# Reshaping a nanobody against the protease Prp

A glutamine on one strand of the target met two loops of the starting nanobody at once, forming hydrogen bonds with both CDR1 and CDR3. That target was the ribosomal processing cysteine protease Prp from a Clostridiaceae bacterium. However believable they seem, the structures and binding effects described here were all computed, not measured.

Target sequence: MIKARFCFDEKQRVNDFHLTGHANFSTIGKDIYCSAISAIAQTVIGTLTEFLKPGKEFIYTLNSGEIECQILNYHELSKEKQIRAESLMLSAYIGLKQIEMIEGQKYLSVLKEEEYS

Starting nanobody: EVQLLESGGGLVQAGDSLRLSCAASGRTSRIKAMGWFRQAPGKEREFVAAIKKYDGSTYYADSVKGRFTISRDNAKNTVYLQMNSLKPEDTAIYYCAAVLLSNPDVLQSVGGVAYWGQGTQVTVSS

The two are predicted to dock like this:
Amino acid sequence: MIKARFCFDEKQRVNDFHLTGHANFSTIGKDIYCSAISAIAQTVIGTLTEFLKPGKEFIYTLNSGEIECQILNYHELSKEKQIRAESLMLSAYIGLKQIEMIEGQKYLSVLKEEEYS
Amino acid sequence: EVQLLESGGGLVQAGDSLRLSCAASGRTSRIKAMGWFRQAPGKEREFVAAIKKYDGSTYYADSVKGRFTISRDNAKNTVYLQMNSLKPEDTAIYYCAAVLLSNPDVLQSVGGVAYWGQGTQVTVSS
């Protein structure tokens, strides 16, 4: 089972997400789901690199057992960058929720976490 | 942002124990690991110990393995460093660190730390 954790800020924007599972994201006969999940997350990260500065405006980790992505500070981004980052990060959440709903939580469990302060 | 408040430093004798605390406040949900680094006079800041938020995995520098224990109270967003069998070589300013990524190489490096505490002095006399 793959676990996806999405942390939403006080304005309901996705601040970060963290995908974990078995080391190679594979189970016999289940590669389609792992590939779809990875493709969504990597597309969002790749698109973020087109509009934001990696290391300065967002950070990420990509490896065989773990994908992480975090917007460092929405408030320091220009208004246009805030809108793009918010939409891209939300698209990751929506995409993974759609996959979760197809088979229930058989292959993927999506957890929403709220930032409090 | 994230604020880190250390406490528990002091002057002790070799062989004594000391417990450091670090409370995180602010946007703490972003924190994926917390830990401790230290800096002795004239030396560079070095990794001591870290603990991951969600699975509780711990990491220790070789110089402190078996003597130091890191733990976390998730309800209070607080980490603790129990330092046993202290040596004069442990004398340093100990900095609490908050890391925004769970990757083990990131959380064990100075460059991977997103937020630092102000530091607490630990002095071990012989």

Numbering runs sequentially along each chain, without an antibody scheme. Each candidate was made from the best design so far, the incumbent, and compared with it.

## L101F

The L101F candidate ranked far lower than the starting design. In CDR3, Leu101 had rested against the target's Ile59, Tyr60 and Glu68, and with phenylalanine the nanobody could not be placed reliably. The rigid ring was probably too bulky for this strand surface.

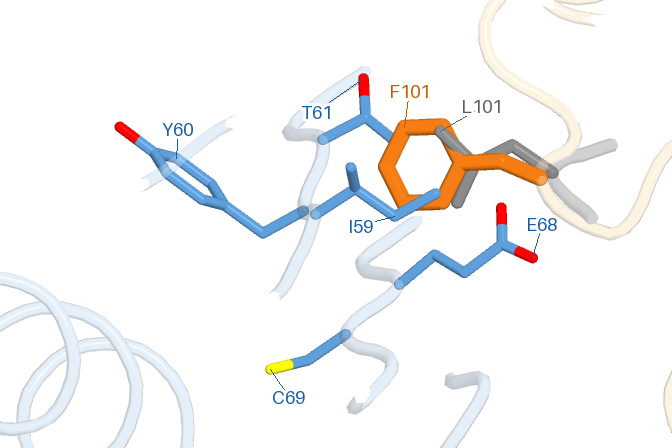
L101F beside the target's Ile59, Tyr60 and Glu68, with the old side chain gray, the new one orange and target residues blue. Throughout, dashed lines are the polar contacts of just the one model drawn; some don't hold up in repeat predictions, and the text doesn't count them.

## K53N

Changing CDR2's Lys53 to asparagine also sent the ranking far lower. The lysine had only grazed the target's Glu113, yet its replacement left the binding arrangement uncertain. Losing positive charge near a glutamate may have mattered, but so faint a contact explains little.

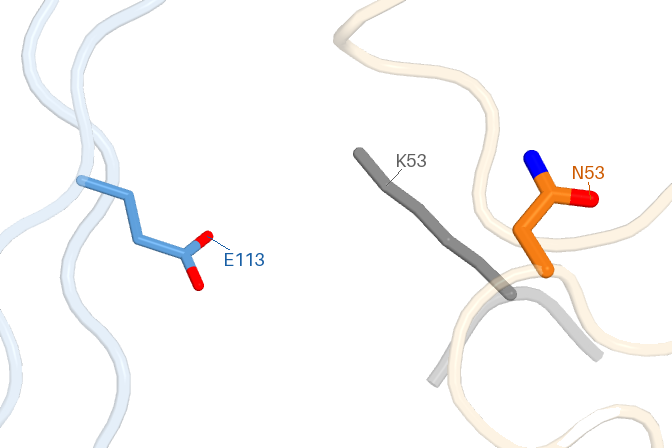
K53N near the target's Glu113.

## S102A

S102A ranked higher and became the incumbent. Ser102 in CDR3 had hydrogen-bonded to the target's Glu68 through both backbone and side chain, while alanine kept only the backbone bond. Perhaps the hydroxyl's bond had not repaid the cost of taking that polar group out of water.

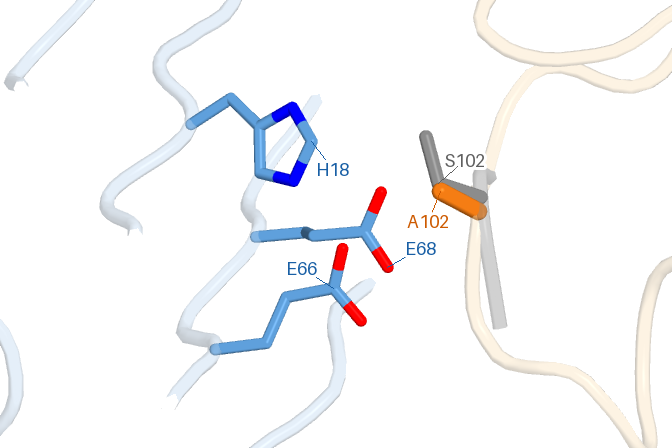
S102A with the target's His18, Glu66 and Glu68.

## N103D

With N103D, the candidate ranked lower. Like the asparagine it replaced in CDR3, aspartate lay against the target's Thr61 and bonded through its backbone to Glu68, and it added a hydrogen bond to Asn63. Repulsion from the target's nearby Glu66 and Glu68 plausibly outweighed that addition.

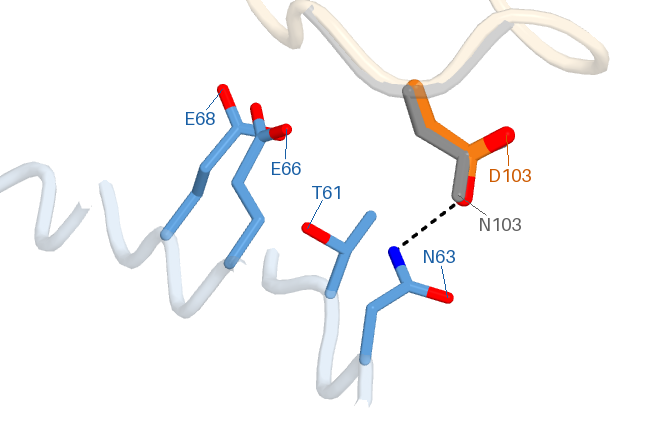
N103D among the target's Thr61, Asn63, Glu66 and Glu68.

## A102Y

A102Y came in far lower than the incumbent. The nanobody's Ala102 had held a backbone hydrogen bond to the target's Glu68, but tyrosine yielded no trustworthy complex. Where a backbone approaches this closely, a large ring may be hard to accommodate.

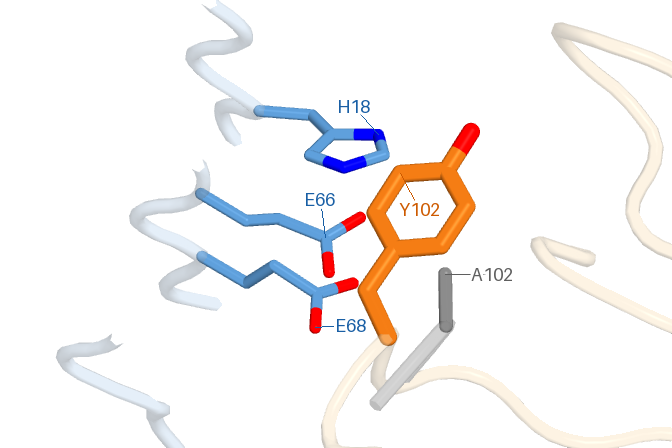
A102Y laid onto the earlier design's pose, near the target's His18, Glu66 and Glu68.

## S29F

S29F moved the design higher and was carried forward alongside S102A. Ser29 in CDR1 had touched only the target's Glu115, whereas phenylalanine also reached Cys7 and Asn15. Covering more surface likely helped, although contacts shifted elsewhere too: the target's Glu66 gained a hydrogen bond with the nanobody's Asn103 and lost a salt bridge with its Lys52.

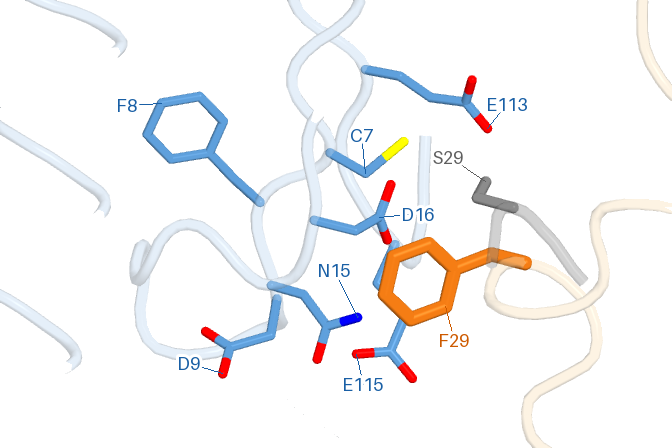
S29F with the target's Cys7, Asp9, Asn15 and Glu115.

## N103D with Phe29 in place

Repeated on the new incumbent, N103D ranked far lower. The nanobody's Asn103 now bonded to the target's Glu66 as well as contacting Thr61 and Glu68, and the aspartate version had no dependable placement. An amide can donate a hydrogen bond to glutamate, while a carboxylate repels it, which may explain the drop.

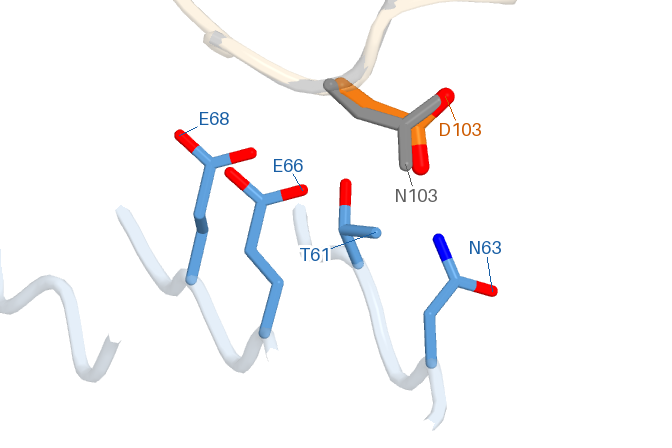
N103D overlaid on the earlier pose, with the target's Thr61, Glu66 and Glu68.

## R27K

The R27K candidate ranked lower. Arg27 in CDR1 had formed a salt bridge with the target's Glu115, and lysine paired with Glu10 instead. Since the charge was unchanged, arginine's reach and broad tip may have suited the original partner better.

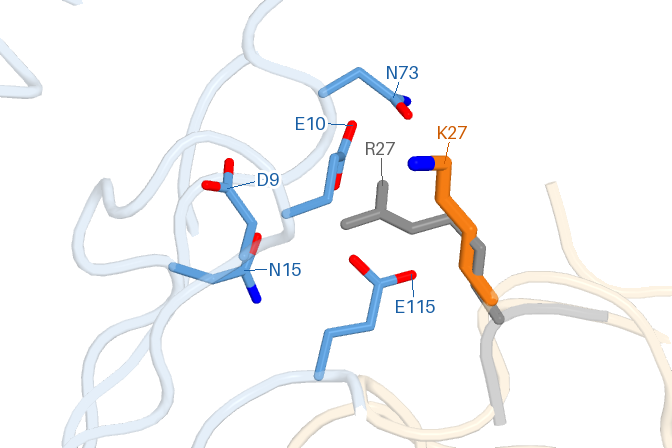
R27K with the target's Glu10 and Glu115.

## Y54G

A far lower ranking followed Y54G. Tyr54 in CDR2 had leaned on the target's Arg5 and Glu113 and hydrogen-bonded to the latter. With glycine the modelled complex became unreliable, presumably because ring and hydroxyl were both gone and the loop was more flexible.

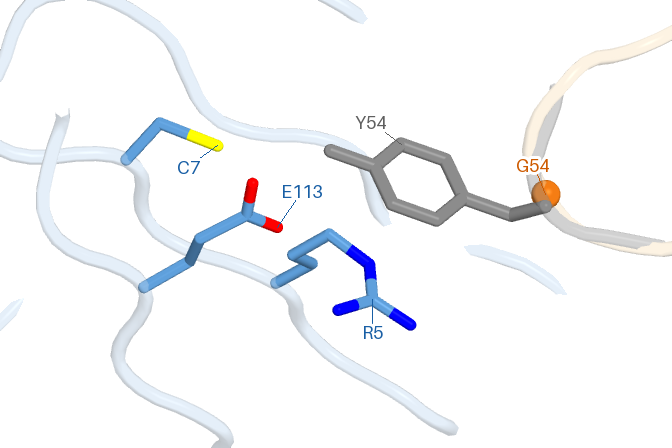
Y54G placed on the earlier pose, beside the target's Arg5 and Glu113.

## K32R

K32R ranked far lower as well. Lys32 in CDR1 had made a salt bridge with the target's Asp16, and arginine made the same pairing. The contacts do not account for the fall.

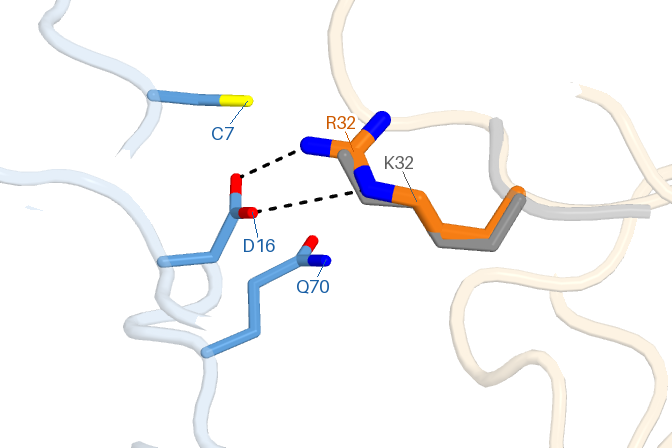
K32R near the target's Cys7, Asp16 and Gln70.

## A102D

Putting aspartate in place of Ala102 ranked far lower. Alanine had bonded through its backbone to the target's Glu68, while this candidate's position on the target was unclear. A negative charge so near Glu66 and Glu68 was probably unwelcome, echoing N103D.

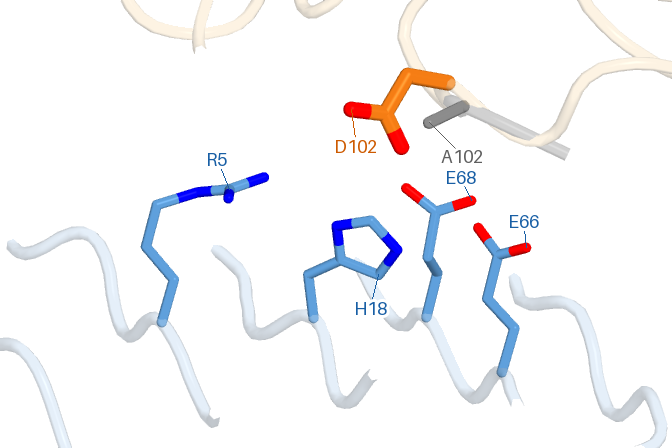
A102D with the target's Arg5, His18, Glu66 and Glu68.

## L100I

L100I left the candidate far lower in the ranking. Leu100 in CDR3 had nestled against the target's Gln70 and made a backbone hydrogen bond to it, but isoleucine gave no convincing arrangement. The two are the same size, so isoleucine's branch closer to the backbone may have disturbed the fit.

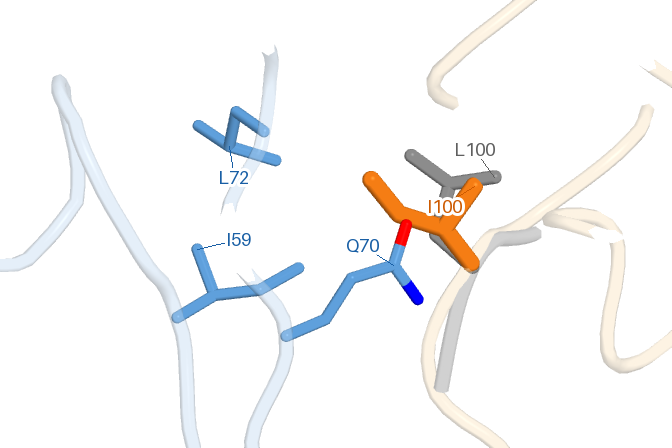
L100I beside the target's Ile59, Gln70 and Leu72.

## Y54R

The Y54R candidate also ranked far lower. No reliable interface replaced the one in which Tyr54 met the target's Arg5 and Glu113. Arginine could in principle pair with Glu113, but would bring like charge near Arg5. Together with Y54G, this suggested a need for tyrosine's ring, its hydroxyl or both.

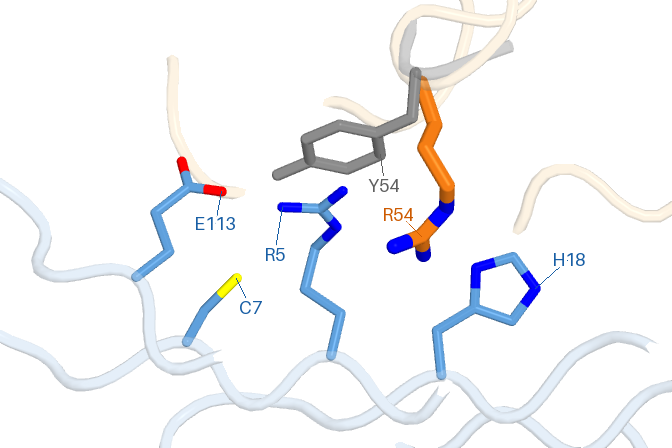
Y54R superimposed on the earlier pose, with the target's Arg5 and Glu113.

## N103W

With N103W, the design ranked far lower. Asn103 had contacted the target's Thr61, Glu66 and Glu68, whereas the tryptophan version could not be positioned with confidence. Given the aspartate results, this spot seemed to prefer a side chain both compact and neutral.

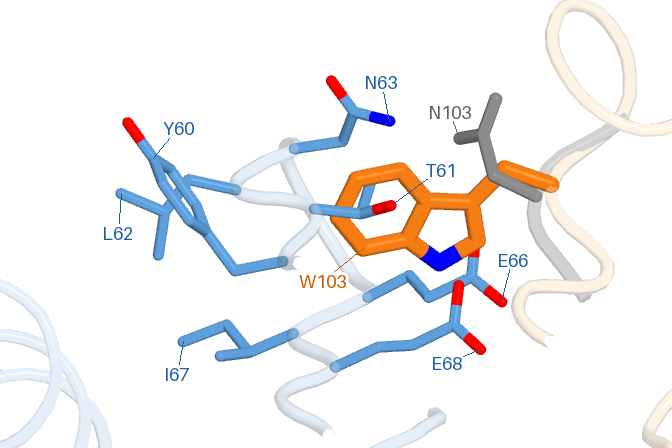
N103W laid onto the earlier pose, among the target's Thr61, Asn63, Glu66 and Glu68.

## R30K

R30K ranked far higher and took over as the incumbent. Arg30 in CDR1 had hydrogen-bonded to the target's Gln70 and the backbone of Leu72. Lysine kept those bonds, added others to Asn15 and the backbone of Ile71, and engaged Gln70 through its own backbone. Its compact charged tip probably fitted among these polar groups better than arginine's wide, flat one.

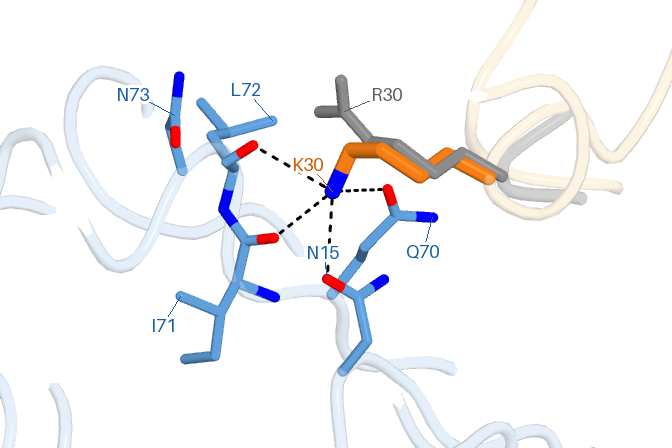
R30K with the target's Asn15, Gln70, Ile71 and Leu72.

## A102Y with Lys30 in place

On this incumbent, A102Y again ranked far lower. Tyrosine retained alanine's backbone bond to the target's Glu68 and pressed against His18 and Glu68. Meanwhile, the nanobody's Arg27 lost its salt bridge to Glu115, and its Asn103 lost the hydrogen bond to Glu66. Making room for the ring apparently displaced other parts of the interface.

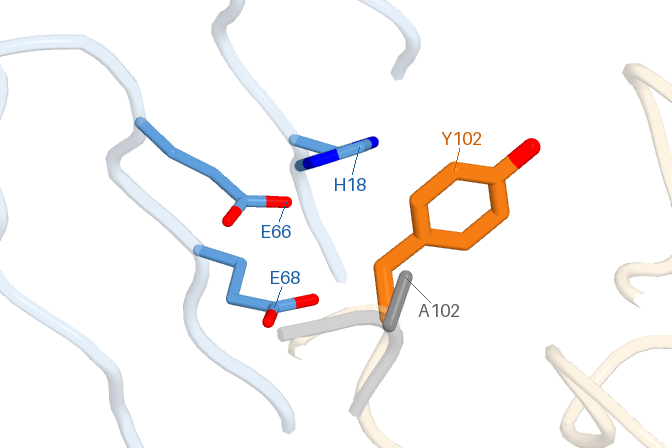
A102Y beside the target's His18, Glu66 and Glu68.

## S29F, R30K and S102A together

The best design carried S29F, R30K and S102A. It ranked far higher than the start, and its interface was predicted with confidence. In that model, the nanobody's Phe29 lay against the target's Asp9, Asn15 and Glu115, and framework residue Glu1 hydrogen-bonded to the target's Asn73.

Final nanobody: EVQLLESGGGLVQAGDSLRLSCAASGRTFKIKAMGWFRQAPGKEREFVAAIKKYDGSTYYADSVKGRFTISRDNAKNTVYLQMNSLKPEDTAIYYCAAVLLANPDVLQSVGGVAYWGQGTQVTVSS

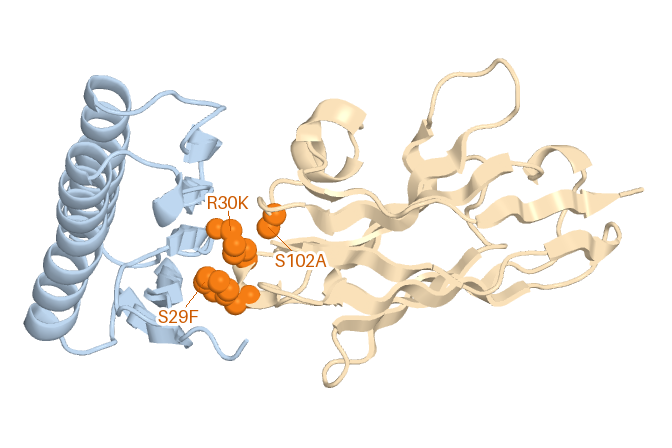
The whole final complex, with the target pale blue, the nanobody pale orange and the side chains changed by S29F, R30K and S102A as orange spheres.

## What Prp wants from a binder

In CDR1, the predictions favored an aromatic ring at position 29 and particular positive side chains: Arg27 for the target's Glu115, Lys32 for its Asp16, and Lys30 for the polar groups around its Gln70. Lysine and arginine were not interchangeable at any of these positions. In CDR2, they favored keeping Lys53, along with Tyr54 against the target's Arg5 and Glu113.

In CDR3, they favored a close fit along the target's strands: leucines at 100 and 101, a small alanine at 102 and a neutral amide at 103, with backbone hydrogen bonds to the target's Glu68 and Gln70. They argued against isoleucine at 100, large rings at 101 to 103, and negative charge at 102 or 103, where the nanobody faced the target's glutamates.